# A nanobody against PTS glucose transporter subunit IIA

The binder covers a patch of PTS glucose transporter subunit IIA, from Sporomusaceae bacterium SG130, where greasy side chains on strands, loops and short helices lie among histidines and acidic residues.

Target sequence: MFGLFSKKSQLLAPLDGSVIAIDQVPDAVFAQKTVGDGAAIADVTGDLVCAPADGSLEMVFHTNHAFVVKTTDELEVLVHIGINTVELKGQGFERLVEPGTAVKAGQPIIRIDRSVILGAGLSLVTPVVITNGALLSSLEAAVGKTVKAGQDMLLSYKQK

Starting nanobody (VHH): QVQLVESGGGLVRTGGSLRLSCAASGSYVLIHYAKWYRQAPGLQREWIATIRLSGSVSYASSVEGRFTGSRENEETVYLYLNNLEPEDTAVYYCEVLLFFTRKTYWGQGTQVTVSS

The two are predicted to dock like this:
Amino acid sequence: MFGLFSKKSQLLAPLDGSVIAIDQVPDAVFAQKTVGDGAAIADVTGDLVCAPADGSLEMVFHTNHAFVVKTTDELEVLVHIGINTVELKGQGFERLVEPGTAVKAGQPIIRIDRSVILGAGLSLVTPVVITNGALLSSLEAAVGKTVKAGQDMLLSYKQK
Amino acid sequence: QVQLVESGGGLVRTGGSLRLSCAASGSYVLIHYAKWYRQAPGLQREWIATIRLSGSVSYASSVEGRFTGSRENEETVYLYLNNLEPEDTAVYYCEVLLFFTRKTYWGQGTQVTVSS
């Protein structure tokens, strides 16, 4: 017969770049884990921001700079594109998927114009945070790795 | 600082309609859920509706079919009051759980008065 390999559950990187620890985000709300634990994407090189997992797109901020996916195993995952990017009032962000729809891991959700965001003097560092982390027994981030959106693991986790 | 503002109440005739709003402001605002309540003089506060993060809405049986809740965006929710009757006269309150603070907040209430 065959053997079964146990796999940790994963959240995929939503954006091309490098993985940094959440406490290195240049915004205390994220760095101090007030919103929850996770990681961030720095040195952003891509223009598509993708769903980190299969689930439902629960919320997209009206300025399109952040969104929440509820995963099929009930995690609430916030993807917040850049820092203070609400100040752009939607400039440089294009919504590709409306909230209330099912999404698949790697599906593009938001398209960004990096030149608009950087031209405004804002950081592209993108926190990815699990807001209901009390459900987790472990969480590990791929800190130091270079990742491609929708392809590479950002976070691995086990539920309690 | 977080501020929560209810508005949209007023005086309306039987059969009329109003739209109530509940808006949060401040840094990092996302209404995780909002609950609408009402309180008539001398009565206990009555739950009316819950508007969730997804925008889905649950209603108390006393208002289902006449009232409609909706989410405008991360900062604002509405309650549409249709086919109003004098027994709908009350102060209407919203209670919100804010995503980034994990705390609940109440508005000061908005008066709805339905005349015959």
């Amino acid at each position: 017969m065959f053997g079964l390999f146990s796999k940790k559950s994963q959240l995929l990187a939503p954006l091309d770049g490098s993985v940094i620890a959440i406490d290195q985000v240049p915004d205390a709300v994220f760095a101090q884990k007030t919103v929850g634990d996770g990681a961030a994407i720095a040195d952003v090189t891509g223009d598509l921001v993708c769903a980190p997992a299969d689930g439902s797109l629960e919320m997209v901020f009206h300025t399109n700079h952040a969104f929440v996916v509820k995963t099929t195993d009930e995690l609430e995952v916030l993807v917040h594109i850049g820092i203070n990017t609400v100040e752009l009032k939607g400039q440089g962000f294009e919504r590709l998927v409306e909230p209330g729809t099912a999404v698949k891991a790697g599906q593009p959700i938001i398209r960004i114009d990096r030149s608009v965001i950087l031209g405004a003097g804002l950081s592209l560092v993108t926190p990815v945070v699990i807001t209901n982390g009390a459900l987790l027994s472990s969480l590990e981030a791929a800190v130091g790795k270079t990742v491609k959106a929708g392809q590479d693991m950002l976070l691995s986790y086990k539920q309690k | 600082q977080v501020q929560l503002v209810e508005s949209g109440g007023g005086l309306v005739r039987t059969g009329g309609s109003l739209r109530l709003s509940c808006a949060a402001s401040g840094s990092y605002v996302l209404i995780h859920y909002a609950k609408w309540y009402r309180q008539a003089p001398g009565l206990q506060r009555e739950w009316i509706a819950t508007i969730r993060l997804s925008g889905s809405v649950s209603y108390a049986s006393s208002v289902e079919g006449r009232f409609t809740g909706s989410r405008e965006n991360e900062e604002t929710v509405y309650l549409y009051l249709n086919n109003l009757e004098p027994e709908d006269t009350a102060v209407y309150y919203c209670e919100v759980l804010l995503f980034f603070t994990r705390k609940t907040y109440w508005g000061q209430g908005t008066q709805v008065t339905v005349s015959s």

All structures and effects on binding here come from computation, not experiment. Numbering is sequential along each chain, with no antibody scheme. Each design makes swaps in the incumbent, the best binder so far. Swapped residues are always the binder's, and the residues they contact are the target's.

## 1. V29I and R52S

Binder V29 in CDR1 grazes target F61, and R52 in CDR2 has no lasting contact. The variant is thought to leave the binder better able to bind, and becomes the incumbent. I29 still only grazes F61 and S52 makes no steady contact, so the contacts do not explain the gain.

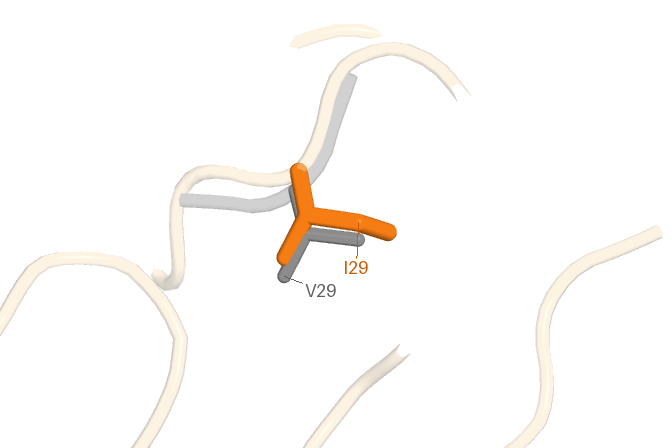
V29I, with no target residue near enough to draw; close-ups show old side chains in gray, new ones in orange and target residues in blue. These views use one predicted model apiece and draw its polar contacts as dashes; the text goes by what most predictions agree on, which may be fewer bonds.

## 2. Y28T and L53V

Y28 in CDR1 hydrogen-bonds to target D27 and lies against V29, F30 and H80, while L53 in CDR2 rests on E58, M59 and V68. The variant is predicted to bind far worse. No reliable pose emerges, perhaps because two contact points shrink at once.

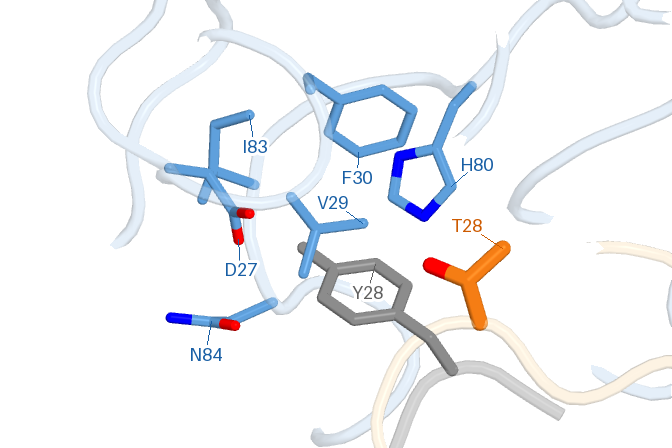
Y28T with target D27, V29, F30 and H80.

## 3. Y28F and L30V

Y28 bonds to target D27 through a polar contact, and L30 in CDR1 sits on M59 and F61. Carrying these swaps, the binder forms a much weaker modelled interaction than the incumbent. F28, lacking the hydroxyl, leaves D27 and H80, while V30 keeps its partners. Binder R102 gains a salt bridge to target E76, but binder H32 loses its hydrogen bond there. The lost hydrogen bonds may be the cost.

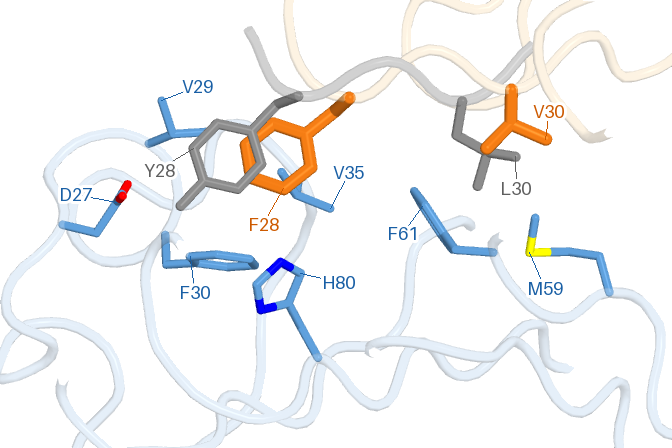
Y28F and L30V with target D27, F30, M59, F61 and H80.

## 4. F100H and R102S

In CDR3, F100 nestles among target F30, V35, F61 and L78, and R102 brushes T34 and T131. Against the incumbent, the pair sharply lowers predicted affinity. H100 only skims the surface and S102 loses touch. A polar ring probably suits this hydrophobic cluster poorly.

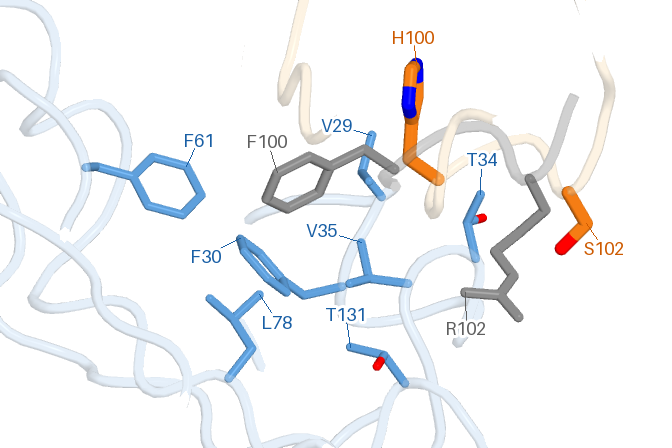
F100H and R102S with target F30, V35, F61, L78 and T131.

## 5. L30F and R102H

L30 rests on target M59 and F61, and R102 lightly meets T34 and T131. This design is thought to be far less able to bind. F30 additionally reaches V68 and H102 stays marginal, but binder Y28, H32 and L53 each lose packing. The larger ring may displace its neighbours.

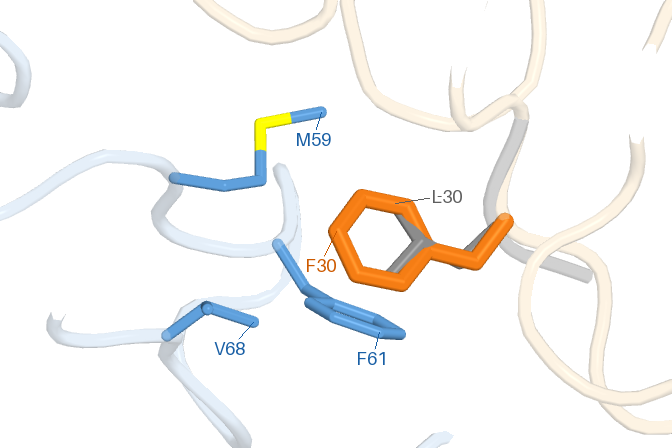
L30F with target M59, F61 and V68.

## 6. L53K and S54R

L53 covers target E58, M59 and V68, and S54 grazes E58. The variant binds much worse in the prediction. K53 forms a salt bridge with E58 but abandons M59 and V68, R54 adds little, and binder H32 leaves target E76. Charge pairing seems a poor trade for hydrophobic packing here.

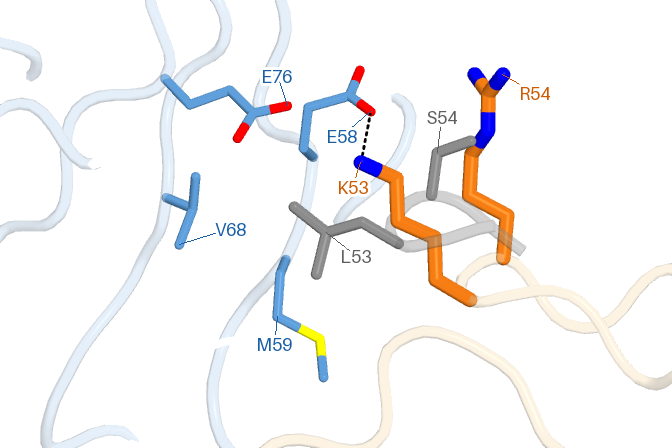
L53K and S54R with target E58, M59, V68 and E76.

## 7. Y28E and T101Q

Y28 lies along target D27, V29, F30 and H80, and T101 in CDR3 has no stable partner. With these swaps the computed interaction is stronger, making this the incumbent. E28 hydrogen-bonds to H65 and H80 and presses against F61 and V86, while Q101 stays free. A carboxylate is a good acceptor for histidines, which likely explains the gain, although the swaps are not separated.

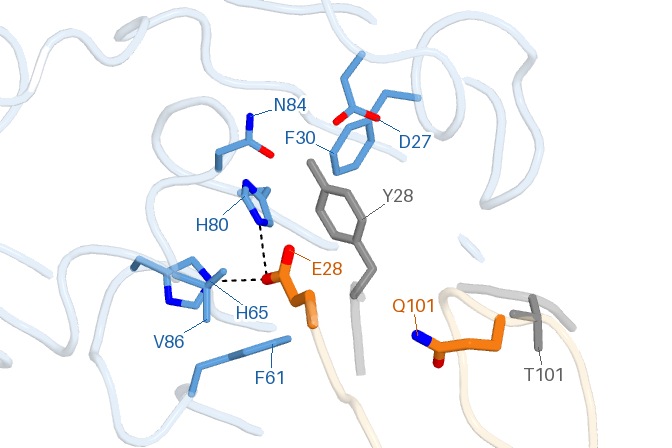
Y28E and T101Q with target D27, F61, H65, H80 and V86.

## 8. S27R and R102Y

S27 in CDR1 brushes target V86, and R102 now leans on T34. The pair keeps predicted affinity about at baseline, so the incumbent stays. R27 gains a hydrogen bond to N84 and Y102 keeps T34, but binder E28 slips off target F61. These changes may offset each other.

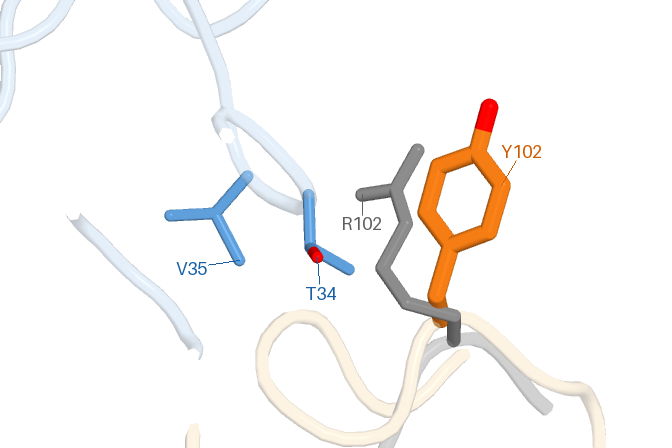
R102Y with target T34 and V35.

## 9. E28D and L30V

E28 bonds to target H65 and H80, and L30 contacts M59 and F61. The variant is expected to be less able to bind. D28 loses both histidines and V30 loses M59. Aspartate keeps the charge but is one carbon shorter, which suggests that reach matters.

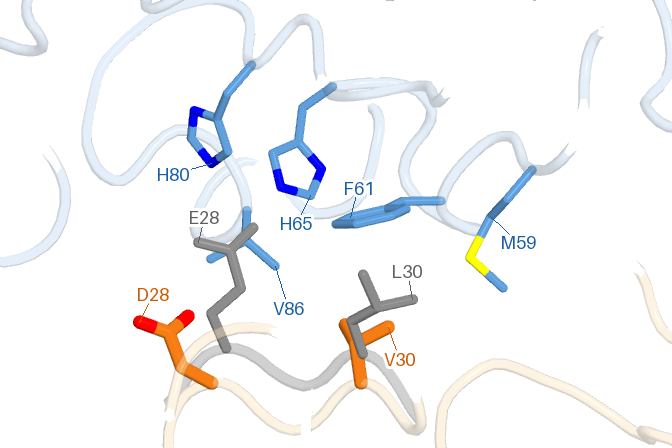
E28D and L30V with target M59, F61, H65 and H80.

## 10. S54L and F99L

S54 skims target E58, and F99 in CDR3 lies on V35 and T131. The variant is predicted to bind worse. The pose changes, putting L54 against E58, V68 and E76, and L99 against V35 and F61. The new packing apparently fails to repay the shift.

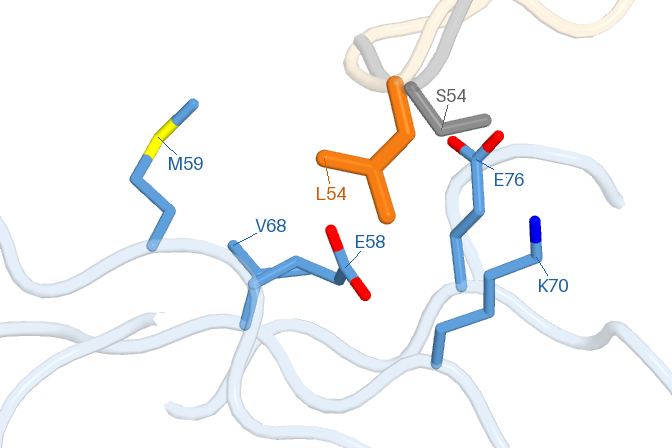
S54L with target E58, V68 and E76, the old binder laid onto the new pose.

## 11. L30F and L53V

L30 meets target M59 and F61, and L53 meets M59 and V68. With both replaced, the modelled interaction is far weaker. F30 keeps its partners, but V53 trades V68 for E58, and binder H32 loses its bond to target E76. The two leucines may fit around M59 in a way these shapes cannot.

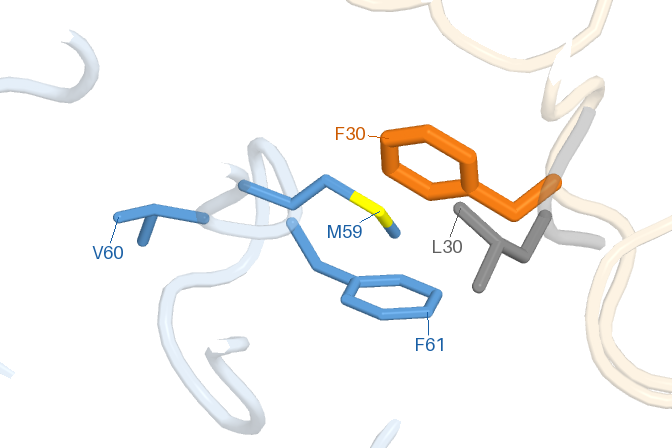
L30F with target M59, V60 and F61.

## 12. S54N and F100M

S54 grazes target E58, and F100 sits against F30, F61 and L78. Relative to the incumbent, the swaps lower predicted affinity. N54 settles on E58, while M100 keeps F30 and L78 but exchanges F61 for V35. Methionine is greasy, yet may fill this aromatic-lined site less well than a ring.

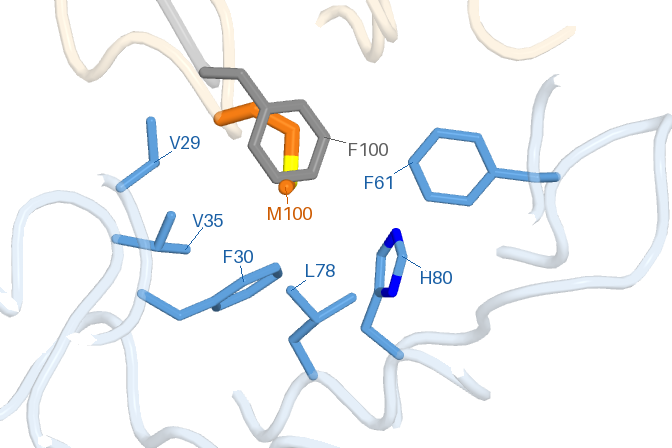
F100M with target F30, V35, F61 and L78.

## 13. S27G and L53S

S27 just reaches target V86, and L53 rests on M59 and V68. This binder is thought to be much less able to bind. Neither new residue holds a contact, and binder H32 again lets go of target E76. Losing the leucine's hydrophobic surface is the likelier cause.

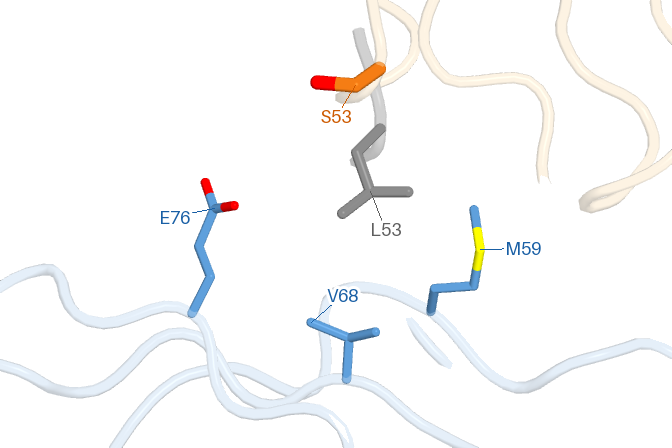
L53S with target M59, V68 and E76.

## 14. Y33E and F99L

Y33 in CDR1 has no lasting contact, and F99 lies on target V35 and T131. The variant is predicted to bind better and takes over as incumbent. E33 stays off the target and L99 keeps both partners. Binder F100 gains target H80, and binder R102 adds hydrogen bonds to the backbone of V35 and T131. A smaller residue at 99 may let CDR3 settle closer, but F99L also appears in the unsuccessful design 10, so it cannot take sole credit.

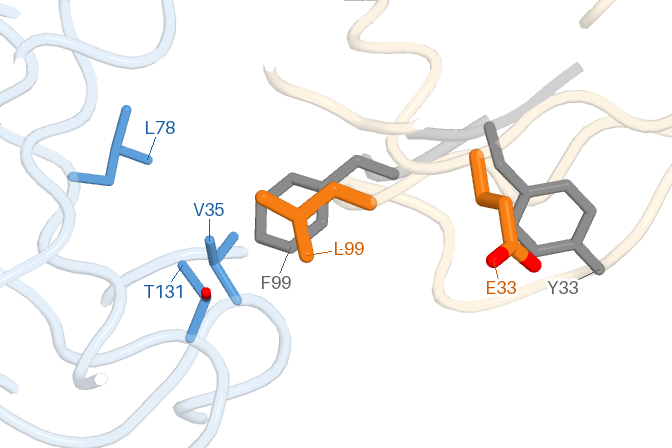
F99L and Y33E with target V35, L78 and T131.

## 15. S54L and R102L

S54 brushes target E58, and R102 bonds to the backbone of T34, V35 and T131. Carrying these leucines, the binder forms a far weaker computed interaction. The pose shifts, with L102 on target V29 and F30 and L54 on E58, V68, K70 and E76. Leucine's side chain cannot donate arginine's hydrogen bonds, and both S54L designs change pose, so each swap may contribute.

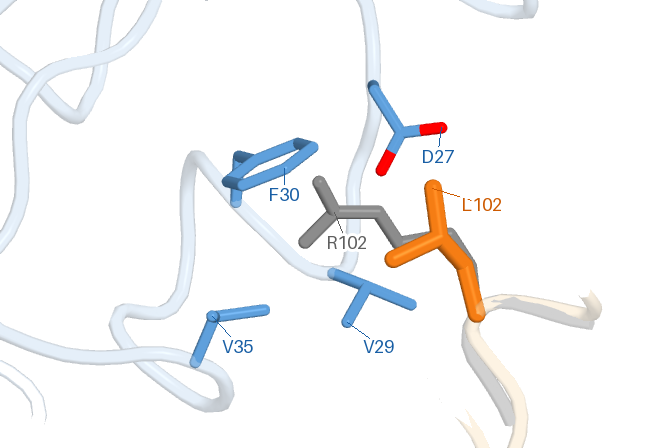
R102L with target D27, V29, F30 and V35, the old binder laid onto the new pose.

## 16. L30W and L53F

L30 touches target F61, and L53 spans E58, M59 and V68. The swaps greatly lower predicted affinity. W30 spreads across M59, F61, A66, F67, V68 and L78, and F53 reaches E76, but binder E28, N73 and E74 each lose packing. The bulky rings probably push the surrounding interface out of place.

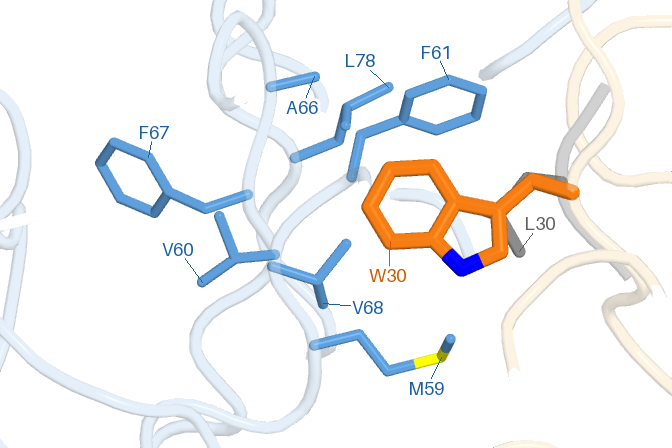
W replacing L30, with target M59, F61, V68 and L78.

## 17. H32F and L99E

H32 in CDR1 hydrogen-bonds to target E76, and L99 rests on V35 and T131. The variant is expected to be far less able to bind. Both new residues only graze their partners, and binder R102 loses its bond to target T131. Phenylalanine cannot hydrogen-bond to E76, and a carboxylate likely suits V35 poorly.

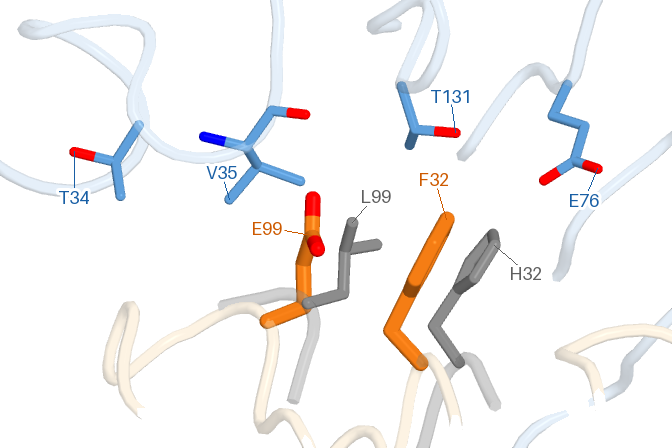
L99E and H32F with target T34, V35, E76 and T131.

## The best design

Design 14 is best overall, carrying Y28E, V29I, Y33E, R52S, F99L and T101Q. It is predicted to bind far better than the start, with a confidently modelled interface.

Final sequence: QVQLVESGGGLVRTGGSLRLSCAASGSEILIHEAKWYRQAPGLQREWIATISLSGSVSYASSVEGRFTGSRENEETVYLYLNNLEPEDTAVYYCEVLLLFQRKTYWGQGTQVTVSS

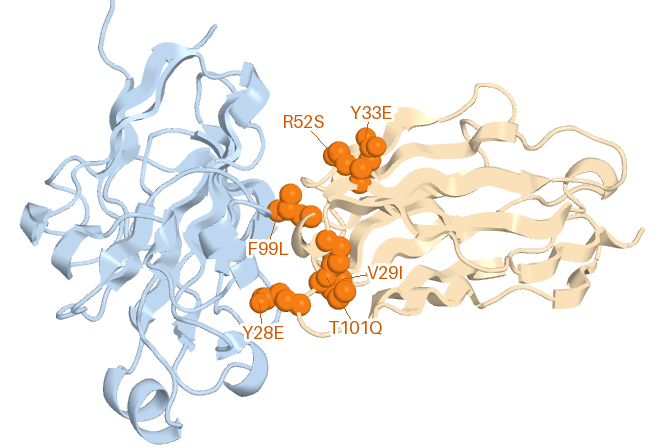
The final complex, with the target pale blue, the binder pale orange and side chains that differ from the start as orange spheres.

## What this target wants

Swaps come in pairs, so preferences at single positions are inferences. The predictions favor a hydrophobic core: binder L30 on target F61, L53 on M59 and V68, L99 on V35, and an aromatic F100 among F30, V35, F61 and H80.

Around it they favor well-placed polar groups: a glutamate at 28 long enough to reach target H65 and H80, H32 bonding to E76, and R102 bonding to the backbone of T34, V35 and T131, though tyrosine at 102 is tolerated in an earlier incumbent. Binder framework residues R71, N73 and E74, never swapped, meet target M59, F61 and H62.

The predictions disfavor shrinking or enlarging the leucines at 30 and 53, placing polar or charged groups at 53, 99 or 100, and replacing the small serine at 54. Extra contacts from one side chain tend not to help when its neighbours lose theirs.